Client: The target is a DUF2922 domain-containing protein from Anaerosphaera, possibly just one domain of it: MENAKSLELELSDVNEKVLKLSMFDPKDDIAREDIVNFEQAIVSSNVFLGPTGNIKEVSKAYIKEINIKEIL

The starting nanobody, numbered sequentially like the target, is: QVQLVESGGGLVQAGGSLRLSCVVSGSTSSYNLLGWYRQAPGKQRELVAAILLERFPVYVDSVKGRFTISKDNAKKTVYLQMNSLKPEDTADYFCNLTDLEDPGSNVWGQGTQVTVSS

Modelled complex:
């Protein structure tokens, strides 16, 4: 596959340190509402711990695409 | 009431593989967060992998490319395939189900120990 695509999530803890999550080759579109619902669940449940404490928010969510055009 | 039972842990040499299973019993909603977590002695429990919205497997950096989370709905079982194991993967492994319709409520299994020898 000449294109690489991943979903990247950055979860910030109460001290602004980041837990990063990745999904390779996402096949379904993930909507903003999905991220908001995920954030609310994680903050309410405290099932995820960040590097220095409880997760307070999803600070970034983005699709990373890498396109390679071979010339030779 | 929902119960989770983990199995598949054991002693394995570095570079080896294990497959953990988490059997879910009881009635669950169709809108939940399933995940695997681990805790080494004297350390805090940390996320390993989860299935967001029942559809999107996500991984922490330390295991991506080596671990695969999946589920079999017919067997009500969540798996963690662990390949290329390293001594730093040694921990108790727990599965968790968080009901996204009641996110203050979640269920933990009792854990299964994984020991990776160098």
């Amino acid at each position: 596959m000449e294109n690489a695509k991943s979903l990247e999530l950055e979860l910030s803890d109460v001290n602004e340190k980041v837990l990063k999550l990745s999904m390779f080759d996402p096949k379904d579109d993930i909507a903003r509402e999905d991220i908001v619902n995920f954030e609310q669940a994680i903050v309410s449940s405290n099932v995820f711990l960040g590097p220095t404490g409880n997760i307070k928010e999803v600070s970034k969510a983005y699709i990373k695409e890498i396109n390679i055009k071979e010339i030779l | 009431q929902v119960q989770l039972v983990e199995s598949g842990g054991g002693l394995v040499q570095a570079g080896g593989s294990l497959r953990l299973s988490c059997v879910v019993s009881g009635s669950t909603s169709s809108y939940n967060l399933l995940g695997w977590y681990r805790q080494a002695p004297g350390k805090q429990r940390e996320l390993v992998a989860a299935i967001l919205l029942e559809r999107f497997p996500v991984y922490v950096d330390s295991v991506k490319g080596r671990f695969t989370i999946s589920k079999d709905n017919a067997k009500k079982t969540v798996y963690l395939q662990m390949n290329s194991l390293k001594p730093e993967d040694t921990a108790d492994y727990f599965c968790n189900l968080t009901d996204l319709e009641d996110p203050g409520s979640n269920v933990w299994g009792q854990g299964t120990q994984v020991t990776v020898s160098s």

Consultant: All structures and binding effects here are model predictions, and experiments might show something different.

Client: What happens with leucine in place of Pro103, in the binder's CDR3?

Consultant: The swap is predicted to be neutral, so the parent stays. Proline rests against the target's Ser44, whereas leucine makes a backbone hydrogen bond to it. Binder Tyr31 also picks up target Asp34 and Asn37, with no net benefit.

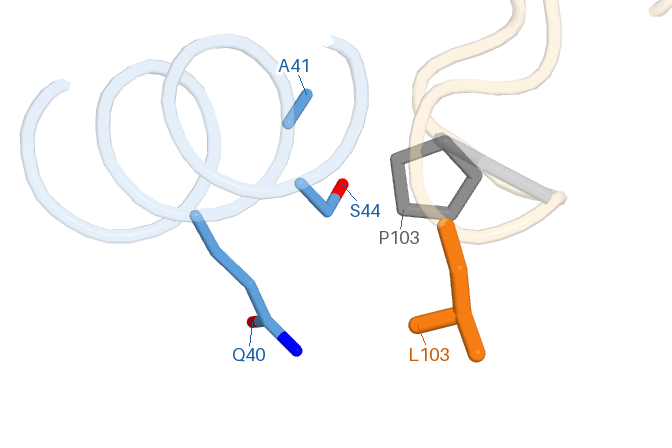
Leucine in place of Pro103 near target Gln40, Ala41 and Ser44, with the old side chain gray, the new one orange and the target blue. Each close-up shows one of several predicted models, with close polar atoms joined by dashes; the discussion ignores those that don't recur across predictions.

Client: And tyrosine in place of Arg55, in CDR2?

Consultant: That mutant ranks lower. Arginine forms a salt bridge with target Asp28, which uncharged tyrosine cannot keep. The mutant has no reliable pose, so whether the ring offers anything in return is unclear.

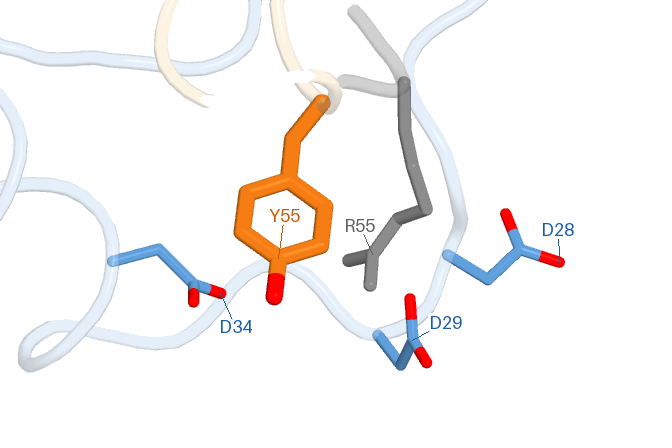
Tyrosine in place of Arg55, with target Asp28, Asp29 and Asp34.

Client: How about arginine in place of Tyr31, in CDR1?

Consultant: It ranks level with the parent, which is kept. Tyrosine only grazes target Asn37 and arginine finds no lasting partner, so little seems to be at stake here.

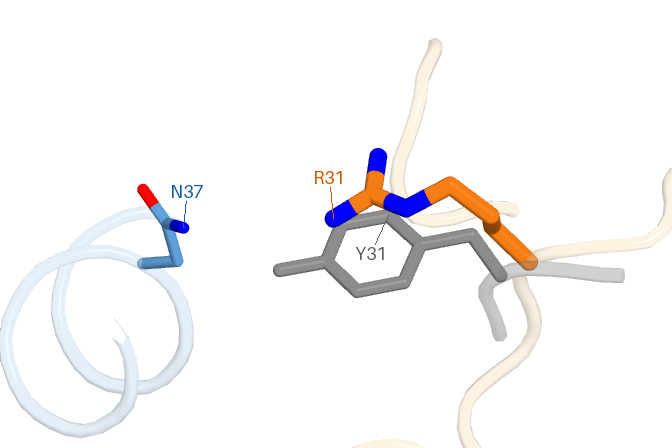
Arginine in place of Tyr31, with target Asn37.

Client: What about tyrosine in place of Leu52 in CDR2, with valine in place of Thr98 in CDR3?

Consultant: This is expected to be a much stronger binder, and it becomes the parent. Leucine packs against Phe38 on the target's helix. Tyrosine keeps that contact, extends to Asn37 and Ala41, and hydrogen-bonds to the Asn37 backbone. Threonine hardly reaches target Ser45 and Val47, while valine, similar in shape but nonpolar, settles against both. Either swap could help, and their shares cannot be separated.

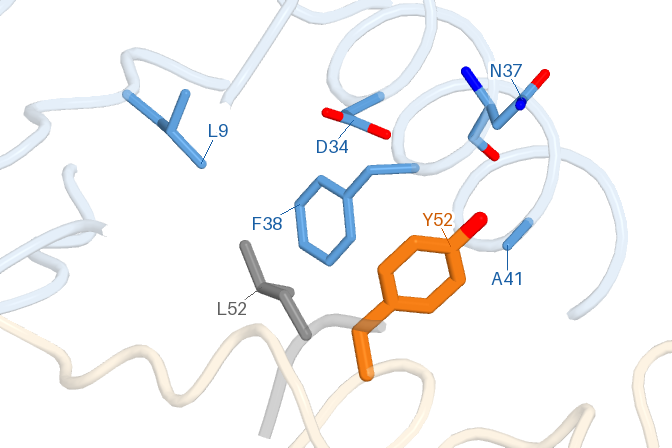
Tyrosine in place of Leu52, with target Asn37, Phe38 and Ala41.

Client: On that parent, what does tryptophan in place of Arg55 do?

Consultant: It ranks higher and is carried forward. Arginine, by now paired with target Asp29 and Asp34, gives way to a broad ring lying against Lys27, Ile30 and Asp34. Binder Phe56 gains target Leu9, though binder Leu33 loses Phe48. Packing apparently outweighs the salt bridges. Tyrosine's earlier result, on a different parent, cautions against assuming that any aromatic ring will do.

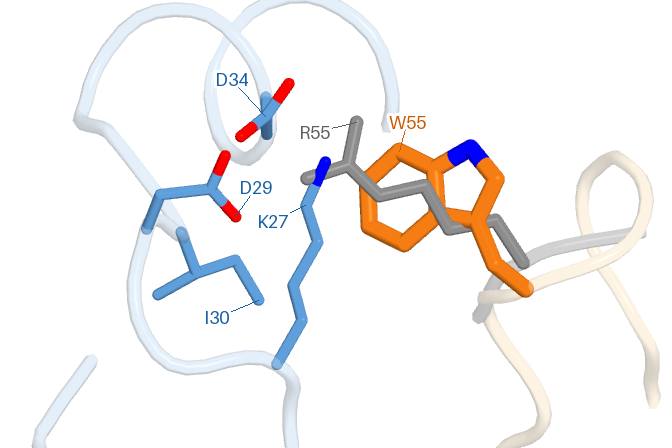
Tryptophan in place of Arg55, with target Lys27, Asp29, Ile30 and Asp34.

Client: And aspartate in place of Asn106, in CDR3?

Consultant: The prediction is deleterious. Asparagine brushes target Ser45, while aspartate sits against Val47. Binder Val98 loses its contact with that valine, although binder Asn96 gains one. A charge beside a nonpolar side chain may be a poor exchange.

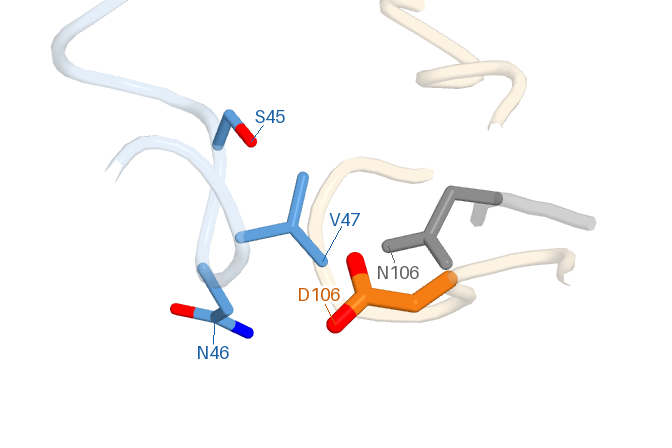
Aspartate in place of Asn106, with target Ser45, Asn46 and Val47.

Client: What of threonine in place of Asn96, at the base of CDR3?

Consultant: It ranks worse than the parent. Threonine packs on target Val47, which asparagine scarcely meets, and binder Leu33 gains target Ala41, Ile42 and Phe48. These added contacts do not explain the decline.

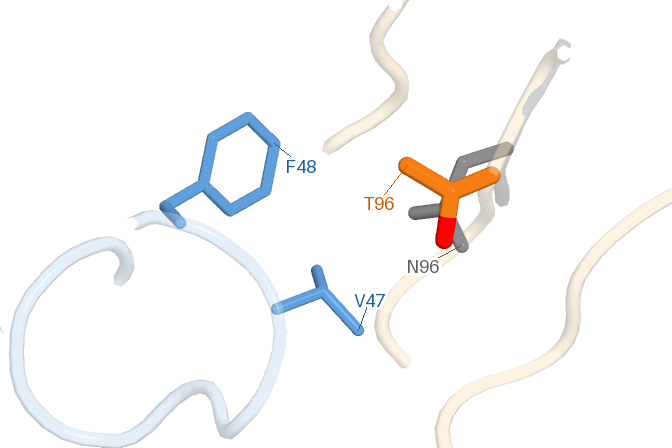
Threonine in place of Asn96, with target Val47 and Phe48.

Client: Suppose we put leucine in place of Tyr52 and isoleucine in place of Val58, both in CDR2?

Consultant: Expect a much weaker binder, with no dependable pose. In the parent, Tyr52 covers target Asn37, Phe38 and Ala41, and Val58 fits against Leu21 and Phe38. Leucine may cover less of the helix and isoleucine may crowd its spot, but neither can be blamed alone.

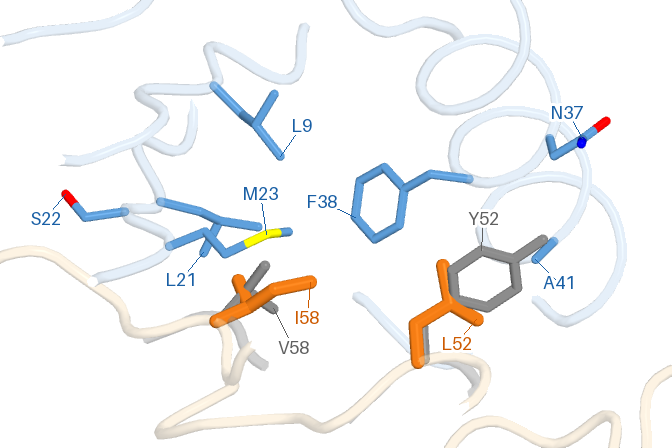
Leucine in place of Tyr52 and isoleucine in place of Val58, with target Leu21, Asn37, Phe38 and Ala41.

Client: And asparagine in place of Val58 with leucine in place of its neighbor Tyr59?

Consultant: This mutant ranks far lower, and its pose shifts. The parent's Tyr59 makes a backbone-to-backbone hydrogen bond with Ser22 on a target strand and packs on Phe24. Leucine holds neither, and Asn58 takes over both, abandoning valine's contacts with Leu21 and Phe38. Binder Leu47 also loses Leu21, and Tyr52 loses its packing on Asn37 and Ala41. The strand pairing seems to slip by one residue, at the expense of nonpolar packing.

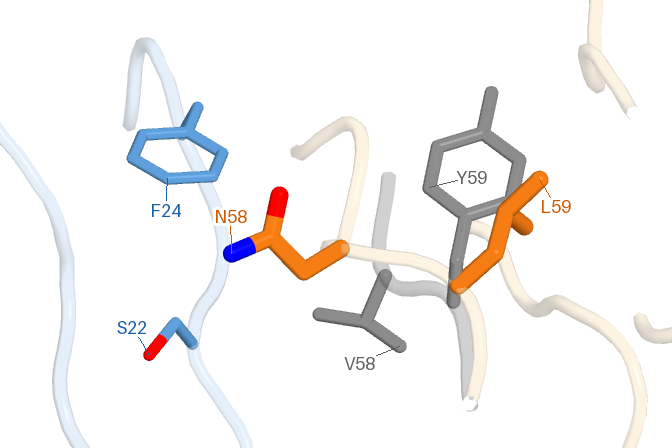
Asparagine in place of Val58 and leucine in place of Tyr59, with target Ser22 and Phe24 and the old binder laid onto the new pose.

Client: What about asparagine in place of Ser105, in CDR3?

Consultant: The ranking is essentially unchanged, and the parent stays. Neither small polar residue has a steady hold on the target. Binder Lys64 comes near the target's own Lys64, but the like charges bring no evident penalty.

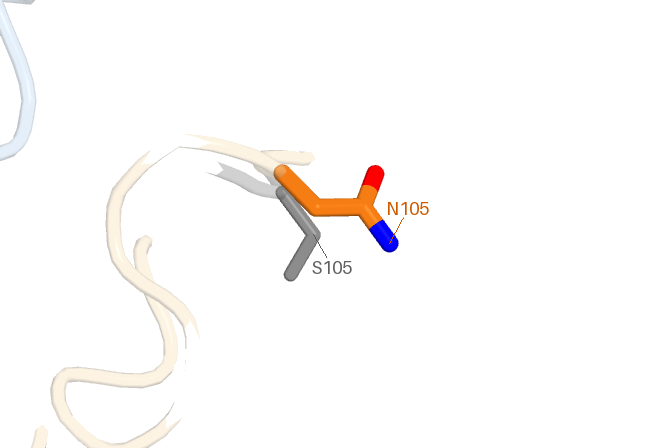
Asparagine in place of Ser105, with no target residue close enough to draw.

Client: How do asparagine in place of Tyr52, asparagine in place of Tyr59, glycine in place of Val98 and serine in place of Leu100 fare together?

Consultant: They are predicted to be strongly deleterious, and no trustworthy pose emerges. The parent's two CDR2 tyrosines cover the target helix around Phe38 and the strand at Phe24. In CDR3, Val98 meets target Ser45 and Val47, and Leu100 meets Ala41. Smaller or polar replacements probably strip away too much packing at once, though individual costs are unknown.

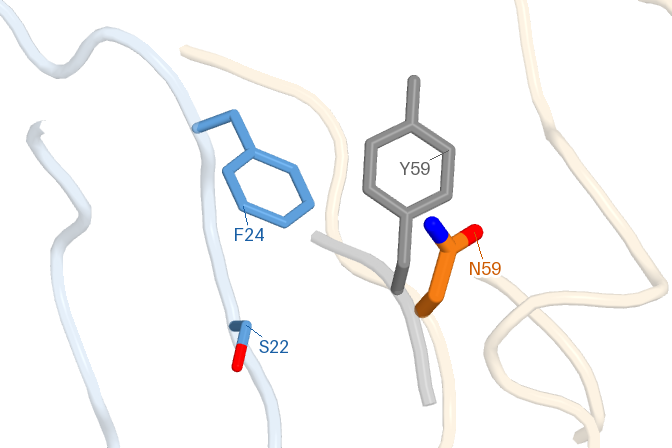
Asparagine in place of Tyr59, with target Ser22 and Phe24.

Client: And arginine in place of Asn96?

Consultant: It is expected to be a weaker binder. Arginine goes beyond asparagine's light touch, packing on target Val47 and hydrogen-bonding to its backbone. Binder framework residue Tyr37 also bonds to that backbone, but loses its packing on Val47 and Phe48. That loss may matter, though threonine ranks lower without it, so asparagine's advantage remains partly unexplained.

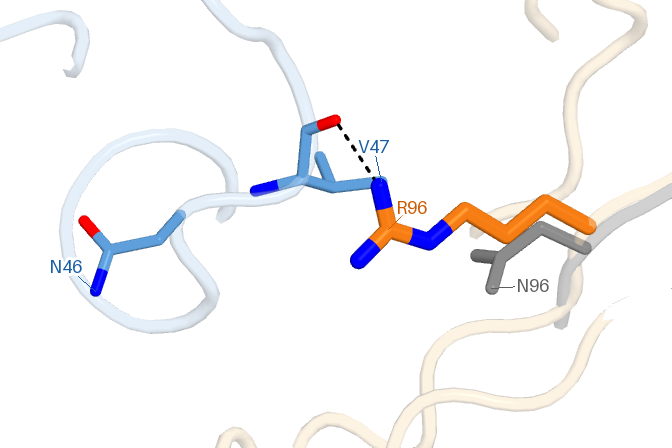
Arginine in place of Asn96, with target Asn46 and Val47.

Client: What about tyrosine in place of Pro57 in CDR2, plus isoleucine in place of Val98, isoleucine in place of Leu100 and phenylalanine in place of Asn106 in CDR3?

Consultant: The combination ranks worse. Tyr57 keeps proline's contact with target Met23, Ile98 keeps Ser45 and Val47, and Phe106 adds packing on those two. However, Ile100 only skims Ala41, binder Tyr52 loses Asn37 and Ala41, and binder Ala50 loses Phe48. The extra bulk may loosen the fit along the helix, but no single swap is isolated.

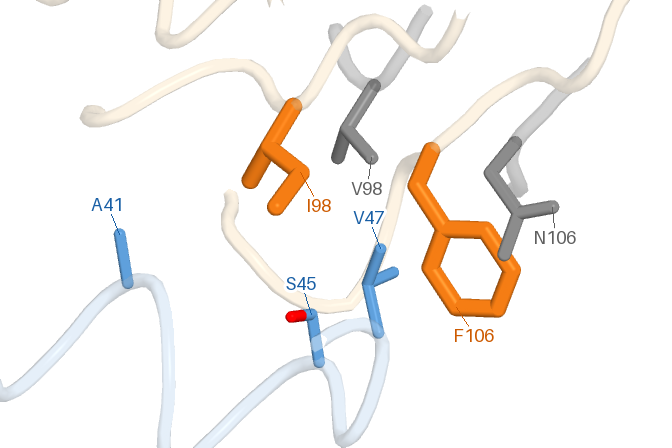
Isoleucine in place of Val98 and phenylalanine in place of Asn106, with target Ala41, Ser45 and Val47.

Client: And arginine in place of Trp55 with tyrosine in place of Phe56, in CDR2?

Consultant: That pair ranks below the parent. Arginine gives up tryptophan's packing on target Lys27, Ile30 and Asp34 without recovering its salt bridges. Phe56 nestles among target Leu7, Leu9, Met23, Ile35 and Phe38, whereas tyrosine retains only Met23, perhaps because its hydroxyl suits that greasy pocket poorly. A new salt bridge from binder Lys64 to target Glu8 does not make up the difference.

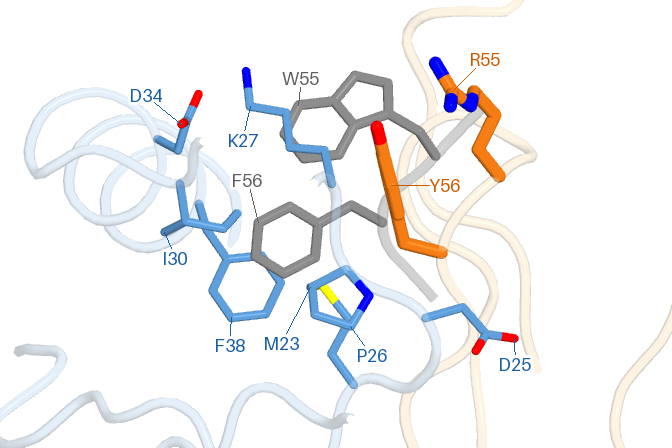
Arginine in place of Trp55 and tyrosine in place of Phe56, with target Met23, Lys27, Ile30, Asp34 and Phe38.

Client: What does phenylalanine in place of Pro103 do?

Consultant: It is predicted to be neutral, like leucine, and is not kept. Proline's contact with target Ser44 disappears and the ring finds no stable partner, suggesting that this contact matters little.

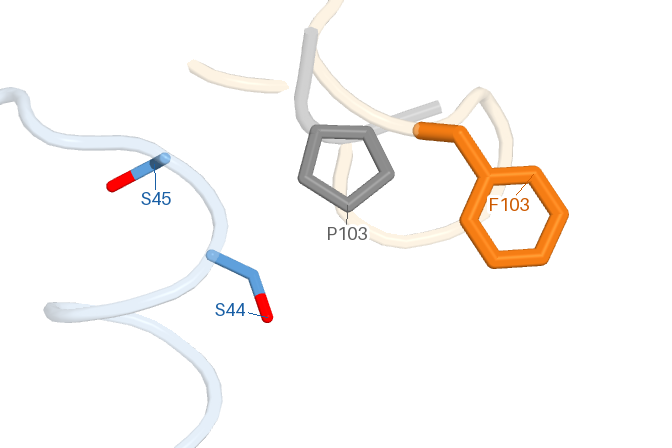
Phenylalanine in place of Pro103, with target Ser44 and Ser45.

Client: And methionine in place of Phe56 and tyrosine in place of Pro57 in CDR2, with proline in place of Asp102 and proline in place of Gly104 in CDR3?

Consultant: This set is predicted to be beneficial and becomes the parent. Flexible, nonpolar methionine keeps target Met23 and Phe38, though not the rest of phenylalanine's pocket. Tyr57 merely brushes Ser22, Met23 and Phe24, where proline packs on Met23. Binder Tyr52 and Gln44 gain hydrogen bonds to the backbones of target Phe38 and Gly50, respectively. Positions 102 and 104 have no steady target contact before or after, so the prolines might help by stiffening CDR3. The credit cannot be assigned to one swap.

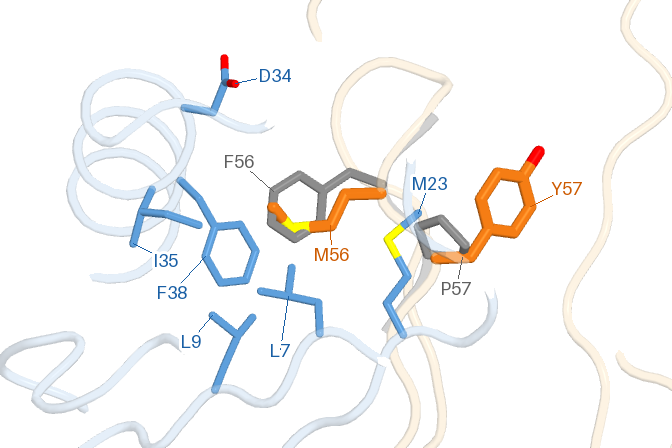
Methionine in place of Phe56 and tyrosine in place of Pro57, with target Leu7, Leu9, Met23, Ile35 and Phe38.

Client: Which design is best overall?

Consultant: That one, carrying Tyr52, Trp55, Met56, Tyr57, Val98, Pro102 and Pro104. It ranks far higher than the start and has a confidently predicted interface. Its sequence is: QVQLVESGGGLVQAGGSLRLSCVVSGSTSSYNLLGWYRQAPGKQRELVAAIYLEWMYVYVDSVKGRFTISKDNAKKTVYLQMNSLKPEDTADYFCNLVDLEPPPSNVWGQGTQVTVSS

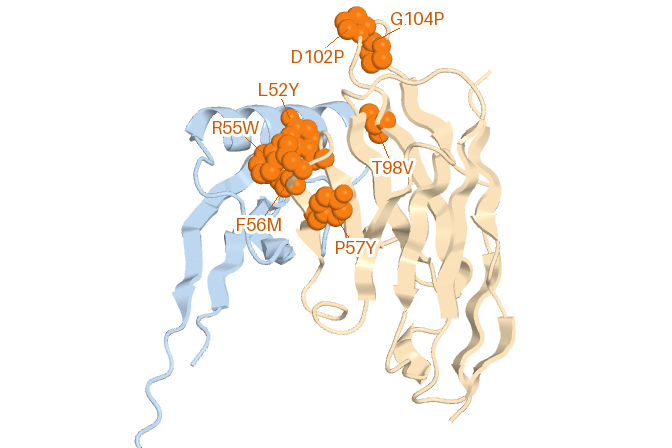
The whole final complex, with the target pale blue, the binder pale orange and the side chains that differ from the start as orange spheres.

Client: So what does this target want from a binder?

Consultant: The predictions favor broad, mostly nonpolar packing supported by hydrogen bonds to the target backbone. In CDR2, that means tyrosine at 52 against the helix at Phe38 and Ala41, tryptophan at 55 against Lys27, Ile30 and Asp34, and a nonpolar residue such as methionine or phenylalanine at 56. Binder Val58 and Tyr59 hold the target strand at Leu21, Ser22 and Phe24.

In CDR3, they favor compact valine at 98 against target Ser45 and Val47, leucine at 100 against Ala41, and the original asparagines at 96 and 106. Binder Leu33 and framework residues Tyr37, Leu47 and Trp108 cover the target's Val47 and Phe48 between them. Binder positions 31, 103 and 105 tolerate the swaps tried.

The predictions argue against new charges beside target Val47, against shrinking several packing residues together, and against disturbing the strand pairing at Ser22. Extra contacts alone do not ensure a higher rank.